Student: The target is a HicB family antitoxin from a Pyrinomonadaceae bacterium, possibly just one domain of it: MNAAQYTYEAMWSEEERTFIARVTEFPSLAARGDSRGSSLRSLRRVVDAVVKDLAKSGEEIPEPSNGNKRGKK

The starting binder is a nanobody: QVQLQESGGGLVQPGGSLRLSCAASGSTSRIVFTGWYRQDPGKGRELVALILPLGGTLYAGSVKGRFTISRDNAKNTVYLEMSSLKPEDTAVYYCNAYVLIRKNRFENFWGQGTQVTVSS

Predicted starting complex, target first:
Amino acid sequence: MNAAQYTYEAMWSEEERTFIARVTEFPSLAARGDSRGSSLRSLRRVVDAVVKDLAKSGEEIPEPSNGNKRGKK
Amino acid sequence: QVQLQESGGGLVQPGGSLRLSCAASGSTSRIVFTGWYRQDPGKGRELVALILPLGGTLYAGSVKGRFTISRDNAKNTVYLEMSSLKPEDTAVYYCNAYVLIRKNRFENFWGQGTQVTVSS
Repeated sequence: MNAAQYTYEAMWSEEERTFIARVTEFPSLAARGDSRGSSLRSLRRVVDAVVKDLAKSGEEIPEPSNGNKRGKK
Repeated sequence: QVQLQESGGGLVQPGGSLRLSCAASGSTSRIVFTGWYRQDPGKGRELVALILPLGGTLYAGSVKGRFTISRDNAKNTVYLEMSSLKPEDTAVYYCNAYVLIRKNRFENFWGQGTQVTVSS
């Protein structure tokens, strides 16, 4: 249960006039915010909730897709 | 492989209600979670609601308090009950399933979409 190791990015959407954060390991998840930081924090809350439920249910959880599989130090 | 079929869209007046259904077939035991998304022309798909394996739910701020996602496991069907509909809710609504297709491999499957139109 280590959502911090996933790959996040946030980009300004001119069309929606908002920042949109996305996470590589859950391509369908996203969050919006009026700043890069707020969008990333909102997405992290979503991903944390998803991972917690998956862990508790015994479902397989996506591994970090980048070389970050080495884990946090 | 999972197939998803949405239904229940249509035209309603502001303040009205609709119930969308997403029937899943195929390898449904491999579904990890299911959600509803919507898309306006010229915009990306927006997450509307998500239902998790233990029944936890997540909602976009714009629909919280108005929409309810639920699941009937016996029918392999997920529902989106929409109330207090606004013109801003007009979109094509897509069902999505996140599916474990083999060890450490997950894929998203999408339905074809159902149109919801809210206009006076």

Numbering each chain sequentially, rather than by an antibody scheme, how does it sit?

Tutor: Every structure and binding effect here is computed, not measured. The nanobody's CDR2 lies along the target helix spanning Val46 to Ser57, and its Phe33 reaches the target's Phe26 and Val50. CDR3 meets two target loops, around Ser28 and Glu60, while framework Tyr37 and Trp110 also engage Ser28. From here on, mutated residues are the binder's, and their partners are the target's.

Student: The first candidate changes Asn104 to Val in CDR3. The asparagine touches Glu63, and its backbone hydrogen-bonds to Glu60.

Tutor: That is predicted to be damaging. Valine keeps neither contact, perhaps because its branched side chain disfavors the backbone shape needed to reach Glu60.

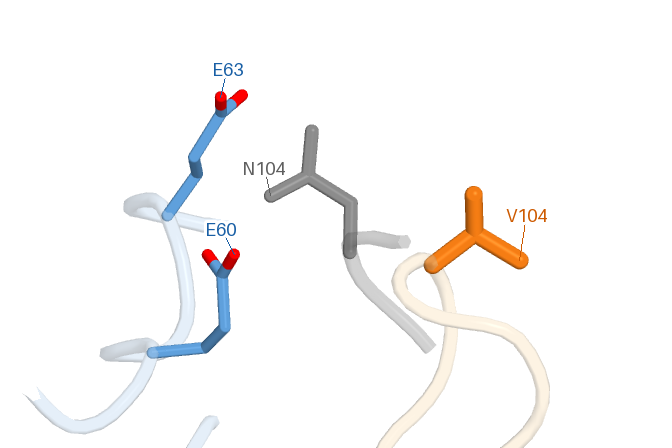
Asn104 to Val near Glu60 and Glu63, with the old side chain gray, the new one orange and target residues blue throughout the close-ups. Here and below, any dashes link polar atoms that lie close in one sampled model; only those that persist from model to model count as bonds in the text.

Student: What about Leu52 to Ile, where CDR2 rests against Val50 and Asp53?

Tutor: It is also predicted to be damaging. Isoleucine touches the same residues, so its contacts don't explain the loss. The starting design remains the current lead.

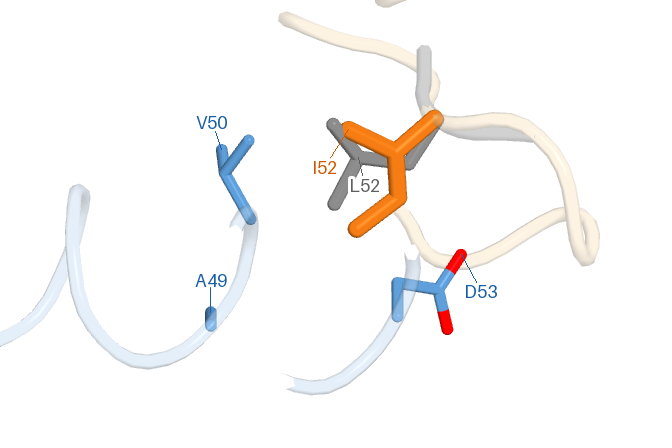
Leu52 to Ile beside Ala49, Val50 and Asp53.

Student: Phe106 in CDR3 lies across Glu60, Ile61 and Pro62. What does Phe106 to Trp do?

Tutor: This mutation is predicted to be advantageous, giving a new current lead. Tryptophan keeps those partners, and its broader ring may cover the loop better. The backbone of the binder's Arg45 also gains a hydrogen bond to Arg32.

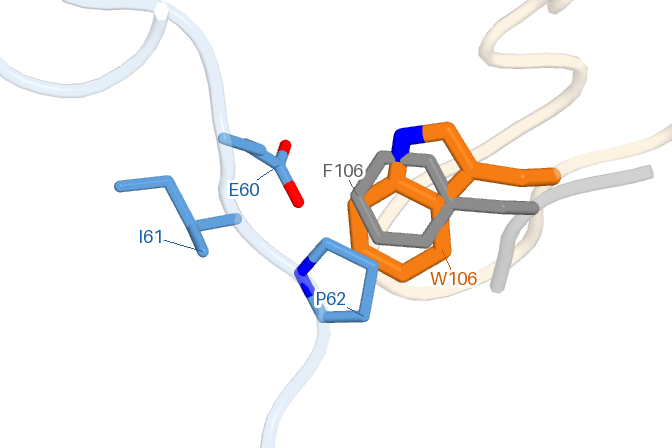
Phe106 to Trp against Glu60, Ile61 and Pro62.

Student: Next come Pro53 to Lys and Asn104 to Gly. The proline touches the target's Leu54 and Glu59, and the asparagine still bonds to Glu60.

Tutor: Together they are predicted to be advantageous, and both join the current lead. Lys53 forms a salt bridge with Glu59 and a backbone hydrogen bond to the target's Asp53, while Gly104 keeps the Glu60 bond. Unlike proline, lysine has a backbone NH and a positive charge, which plausibly suit this acidic patch, though neither mutation can be credited alone.

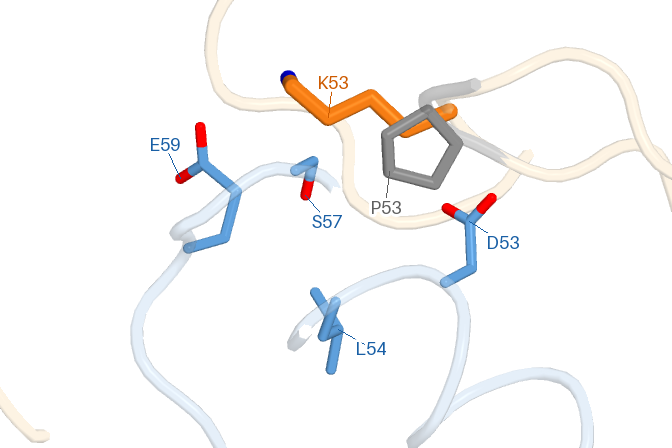
Pro53 to Lys among the target's Asp53, Leu54, Ser57 and Glu59.

Student: Suppose we change that Lys53 to Arg, along with Leu50 to Phe, where leucine touches Leu29?

Tutor: The pair is predicted to be severely damaging. Arginine keeps lysine's contacts and adds a hydrogen bond to Ser57, but Phe50 trades Leu29 for Val46 and Val50, and the binder's Tyr37 loses a bond to Ser28. The bulky ring may be crowding the interface.

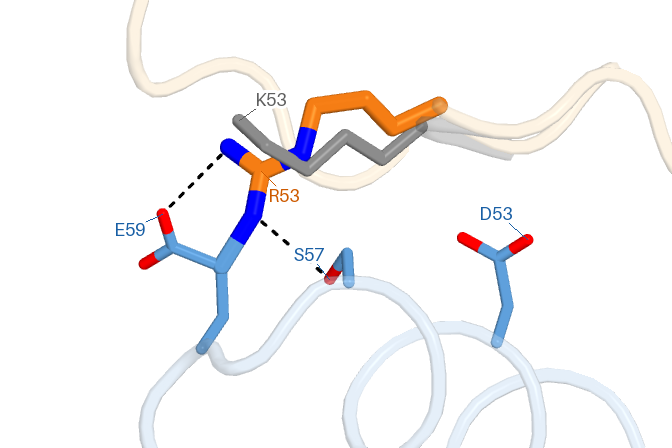
Lys53 to Arg near Asp53, Ser57 and Glu59.

Student: Now Val32 to Pro, Gly104 to Val and Asn108 to Val. Val32 touches the target's Leu54, and the others hydrogen-bond to Glu60 and Ser28, respectively.

Tutor: This candidate is predicted to be heavily damaging. Pro32 keeps Leu54 and adds Glu59, but Val104 again lets go of Glu60, and Val108 touches Pro27 instead of bonding to Ser28. Losing those polar anchors probably contributes.

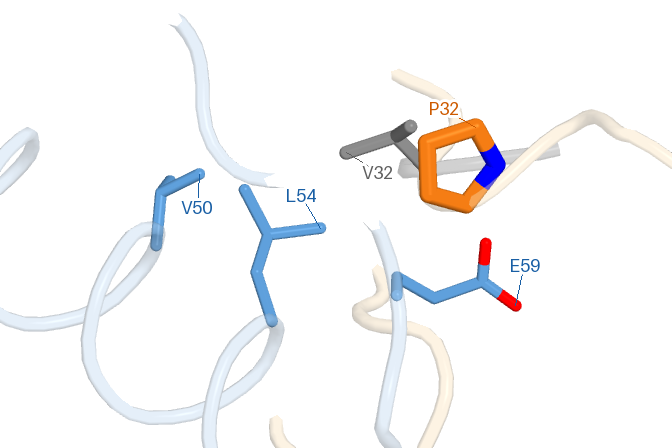
Val32 to Pro beside the target's Val50, Leu54 and Glu59.

Student: In the current lead, CDR1's Phe33 sits against Leu29 and Val50. How does Phe33 to Tyr fare?

Tutor: It is predicted to be tolerated, performing about the same, so phenylalanine stays. Tyrosine keeps both contacts and adds a hydrogen bond to Ser28, whose benefit may be offset by taking the hydroxyl out of water.

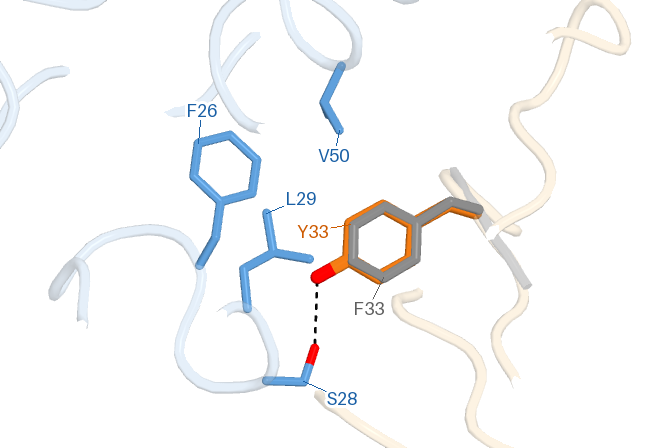
Phe33 to Tyr near Phe26, Ser28, Leu29 and Val50.

Student: And Phe33 to Ile, paired with Asn96 to Glu? That asparagine only grazes Ser28.

Tutor: That combination is predicted to be severely damaging. Glu96 hydrogen-bonds to Ser28, but Ile33 loses Leu29 and scarcely reaches Val50. Isoleucine may be too short to replace the ring, although the added charge could also cost something.

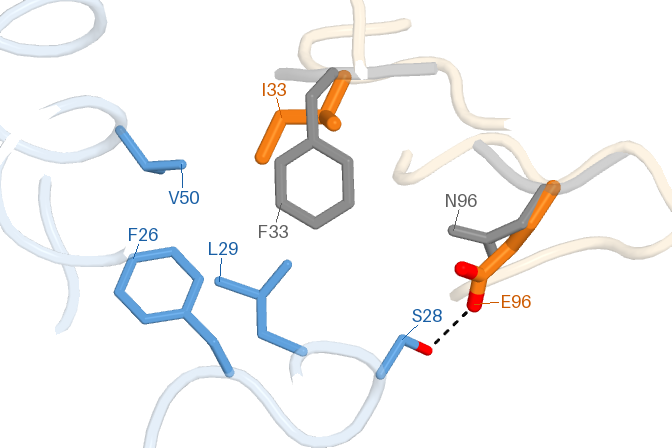
Phe33 to Ile and Asn96 to Glu around Phe26, Ser28, Leu29 and Val50.

Student: Then there are Gly55 to Arg and Asn108 to Tyr. The glycine brushes Asp53, and the asparagine bonds to Ser28.

Tutor: They are predicted to be damaging. Arg55 makes no salt bridge and still only brushes Asp53. Tyr108 leans on Pro27 and Ser28 without the hydrogen bond, hinting that bulk is a poor substitute there.

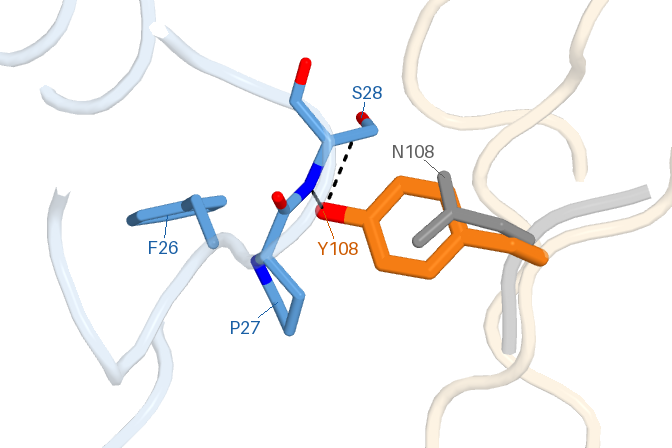
Asn108 to Tyr beside Phe26, Pro27 and Ser28.

Student: What about Val32 to Ala, Tyr98 to Phe and Asn108 to Asp? Val32 touches the target's Leu54, and Asn108 bonds to Ser28. Tyr98 contacts Phe26 and Pro27 and bonds to the Glu25 backbone.

Tutor: The trio is predicted to be advantageous and becomes the current lead. Ala32 still reaches Leu54. Phe98 gives up the Glu25 bond and nestles against Phe26 and Pro62, while Asp108 bonds to both the side chain and backbone of Ser28. A carboxylate can accept hydrogen bonds from both, which may help, but the credit belongs to the set.

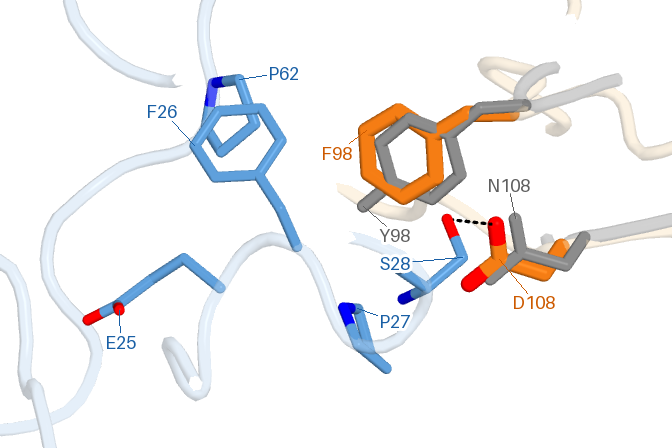
Tyr98 to Phe and Asn108 to Asp near Glu25, Phe26, Pro27, Ser28 and Pro62.

Student: Next are Leu52 to Ile, Lys103 to Pro and Gly104 to Val. Leu52 now covers Ala49, Val50 and Asp53; Lys103 skims Glu60, to which Gly104 bonds.

Tutor: These are predicted to be strongly damaging. Ile52 loses Val50, Pro103 has no lasting contact, and Val104 forfeits the hydrogen bond. Proline and valine may together restrict the loop too much.

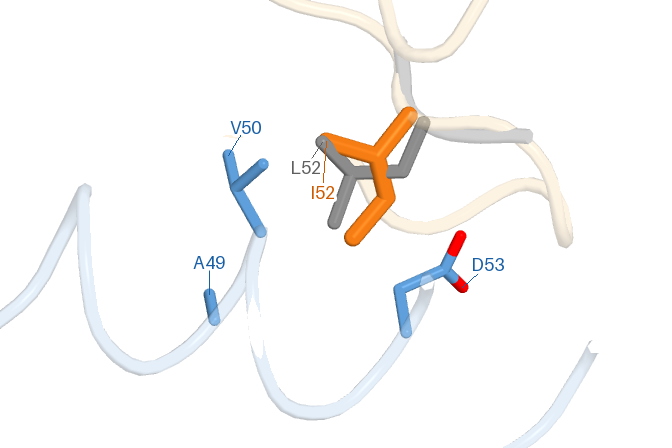
Leu52 to Ile against Ala49, Val50 and Asp53.

Student: Leu100 in CDR3 rests on Glu60. What happens with Leu100 to Thr?

Tutor: It is predicted to be damaging. Threonine makes no stable contact, and the binder's Arg30 loses its salt bridge to Glu59. Leucine's longer side chain probably matters for reaching glutamate's nonpolar stem.

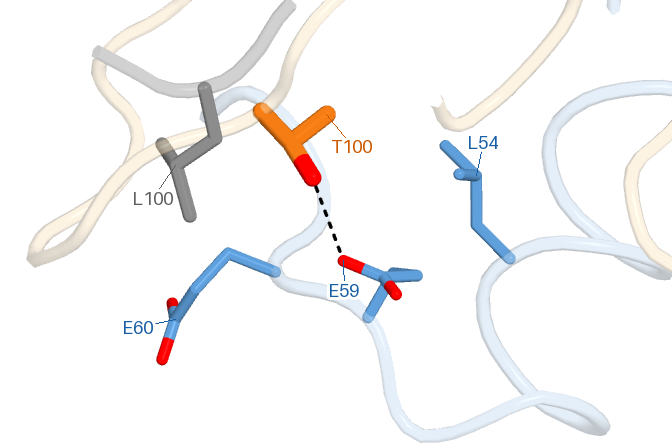
Leu100 to Thr near the target's Leu54, Glu59 and Glu60.

Student: Consider Leu52 to Gly, Phe98 to Leu and Asp108 to Asn. These positions meet the helix, Phe26 with Pro62, and Ser28, respectively.

Tutor: The result is predicted to be severely damaging, and the binder shifts position. Gly52 only grazes Asp53, Leu98 loses Pro62, and Asn108 bonds to Ser28 only at its backbone. Shrinking two hydrophobic side chains probably loosens the fit.

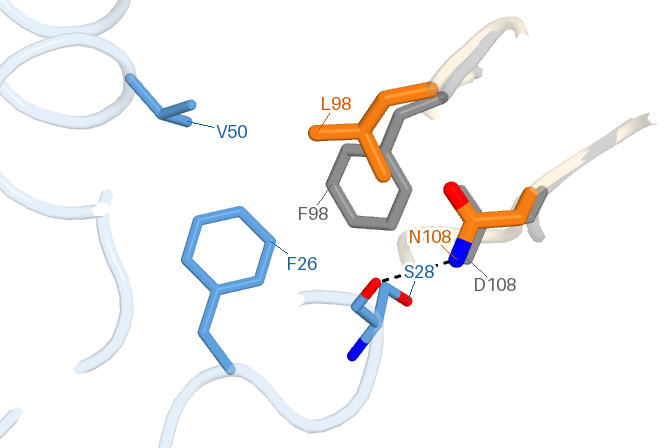
Phe98 to Leu and Asp108 to Asn near Phe26, Ser28 and Val50, with the earlier binder overlaid on the candidate's pose.

Student: How about Leu52 to Glu with Gly55 to Arg? Leucine covers Ala49, Val50 and Asp53, which glycine just skims.

Tutor: That is predicted to be heavily damaging, with no reliable binding arrangement from which to read contacts. A carboxylate would plausibly suit neither the nonpolar patch nor the nearby Asp53.

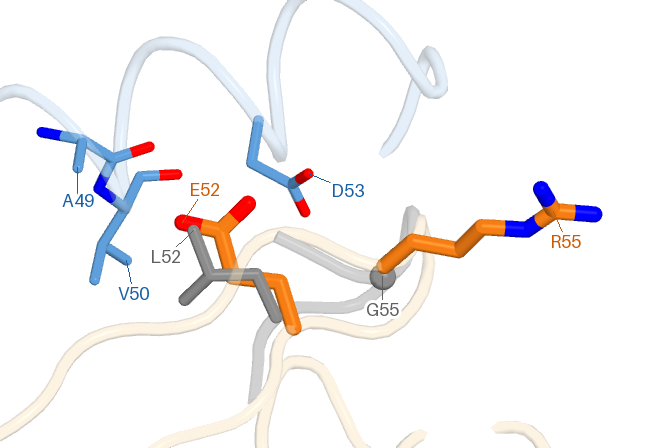
Leu52 to Glu and Gly55 to Arg near Ala49, Val50 and Asp53, overlaid on the earlier design's pose.

Student: Take Leu50 to Gln, Leu58 to Ser and Asp108 to Phe. Leu50 touches Leu29, Leu58 touches Val46 and Ala49, and Asp108 bonds to Ser28.

Tutor: This set is predicted to be severely damaging, and the binder's placement is again uncertain. It puts polar groups against greasy surfaces and a greasy ring against a polar one, so any of the mutations could be responsible.

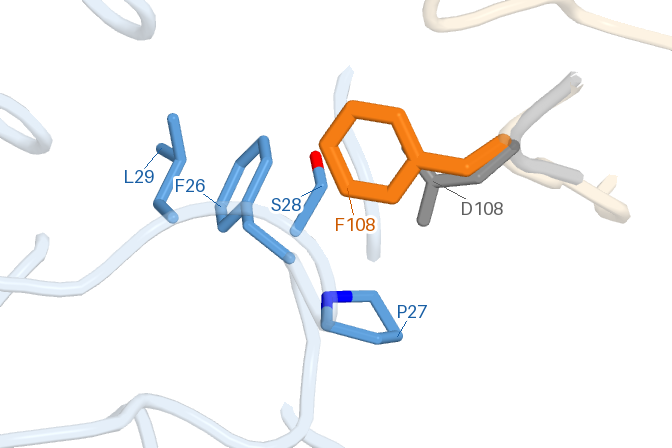
Asp108 to Phe near Phe26, Pro27, Ser28 and Leu29, overlaid on the earlier design's pose.

Student: What if we change Lys53 to Pro, Trp106 to Phe and Asp108 to Asn, restoring starting residues? Lys53 engages Asp53 and Glu59, Trp106 covers Glu60 and Pro62, and Asp108 holds Ser28.

Tutor: The reversal is predicted to be strongly damaging. Pro53 swaps both partners for the target's Leu54, and Asn108 loses the bond to the Ser28 backbone. Phe106 still lies along its loop, though presumably covering less of it.

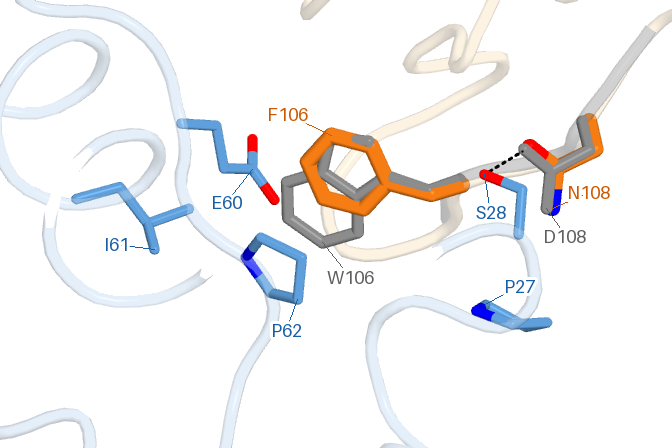
Trp106 to Phe and Asp108 to Asn near Pro27, Ser28, Glu60, Ile61 and Pro62.

Student: And Leu52 to His with Leu58 to Asp? Between them, these leucines cover Val46, Ala49, Val50 and Asp53.

Tutor: They are predicted to be severely damaging, leaving no dependable model of the complex. Burying polar or charged groups against this largely hydrophobic helix face is probably too costly.

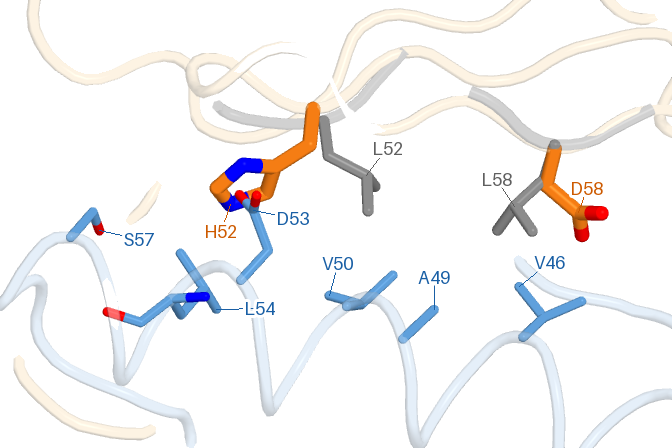
Leu52 to His and Leu58 to Asp along the target's Val46 to Ser57 helix, overlaid on the earlier design's pose.

Student: What of Phe33 to Leu and Gly55 to Ala? The ring touches Leu29 and Val50, and the glycine brushes Asp53.

Tutor: This pair is predicted to be damaging. Leu33 keeps Val50 but exchanges Leu29 for Phe26, while Ala55 adds no contact. Like isoleucine, leucine may fill this space less well than a ring, though alanine could share the blame.

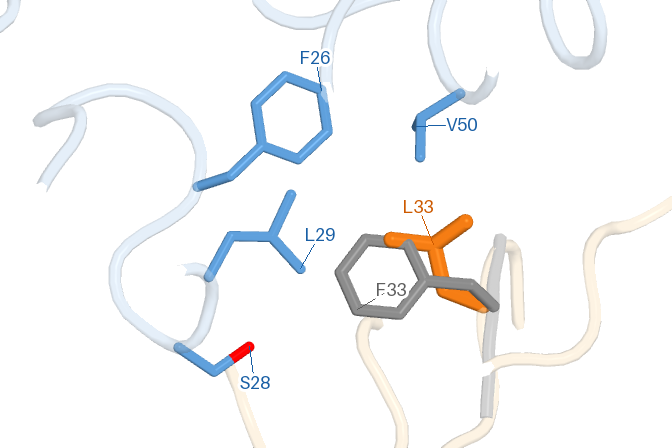
Phe33 to Leu among Phe26, Ser28, Leu29 and Val50.

Student: And Phe98 to Gly, where the ring meets Phe26 and Pro62?

Tutor: On its own, that is predicted to be severely damaging. Glycine loses both partners, and contacts made by the binder's Arg30, Ala32 and Leu50 disappear too. The ring appears to brace the interface by bridging two target loops.

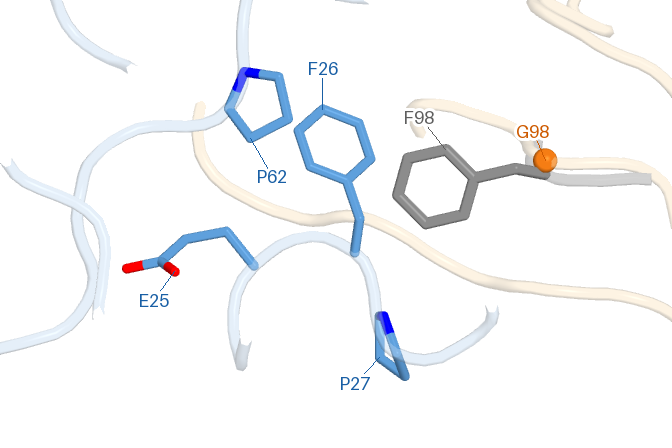
Phe98 to Gly near Glu25, Phe26, Pro27 and Pro62.

Student: So which design comes out best?

Tutor: The current lead, carrying Val32 to Ala, Pro53 to Lys, Tyr98 to Phe, Asn104 to Gly, Phe106 to Trp and Asn108 to Asp. It is predicted to bind far better than the start, with a confidently modelled interface: QVQLQESGGGLVQPGGSLRLSCAASGSTSRIAFTGWYRQDPGKGRELVALILKLGGTLYAGSVKGRFTISRDNAKNTVYLEMSSLKPEDTAVYYCNAFVLIRKGRWEDFWGQGTQVTVSS

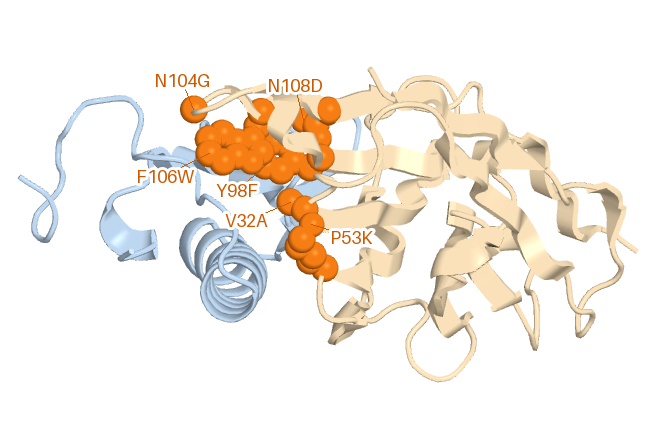
The whole final complex, with the target pale blue, the binder pale orange and side chains that differ from the start as orange spheres.

Student: What does this target want from a binder?

Tutor: The predictions favor hydrophobic cover for Leu29 and the Val46, Ala49 and Val50 helix face, supplied by binder leucines at 50, 52 and 58 and an aromatic ring at 33. They favor Phe98 against Phe26 and Pro62, with Trp106 and Leu100 along the Glu60 loop.

The preferred polar anchors are the binder's Tyr37 and Asp108 at Ser28, Gly104 bonding to Glu60, and Arg30 and Lys53 near Glu59, although several of these are supported only in combination or by contacts alone. The predictions argue against polar residues at 52 and 58, isoleucine at 52, valine at 104, smaller side chains at 98 or 100, and hydrophobic replacements at 108.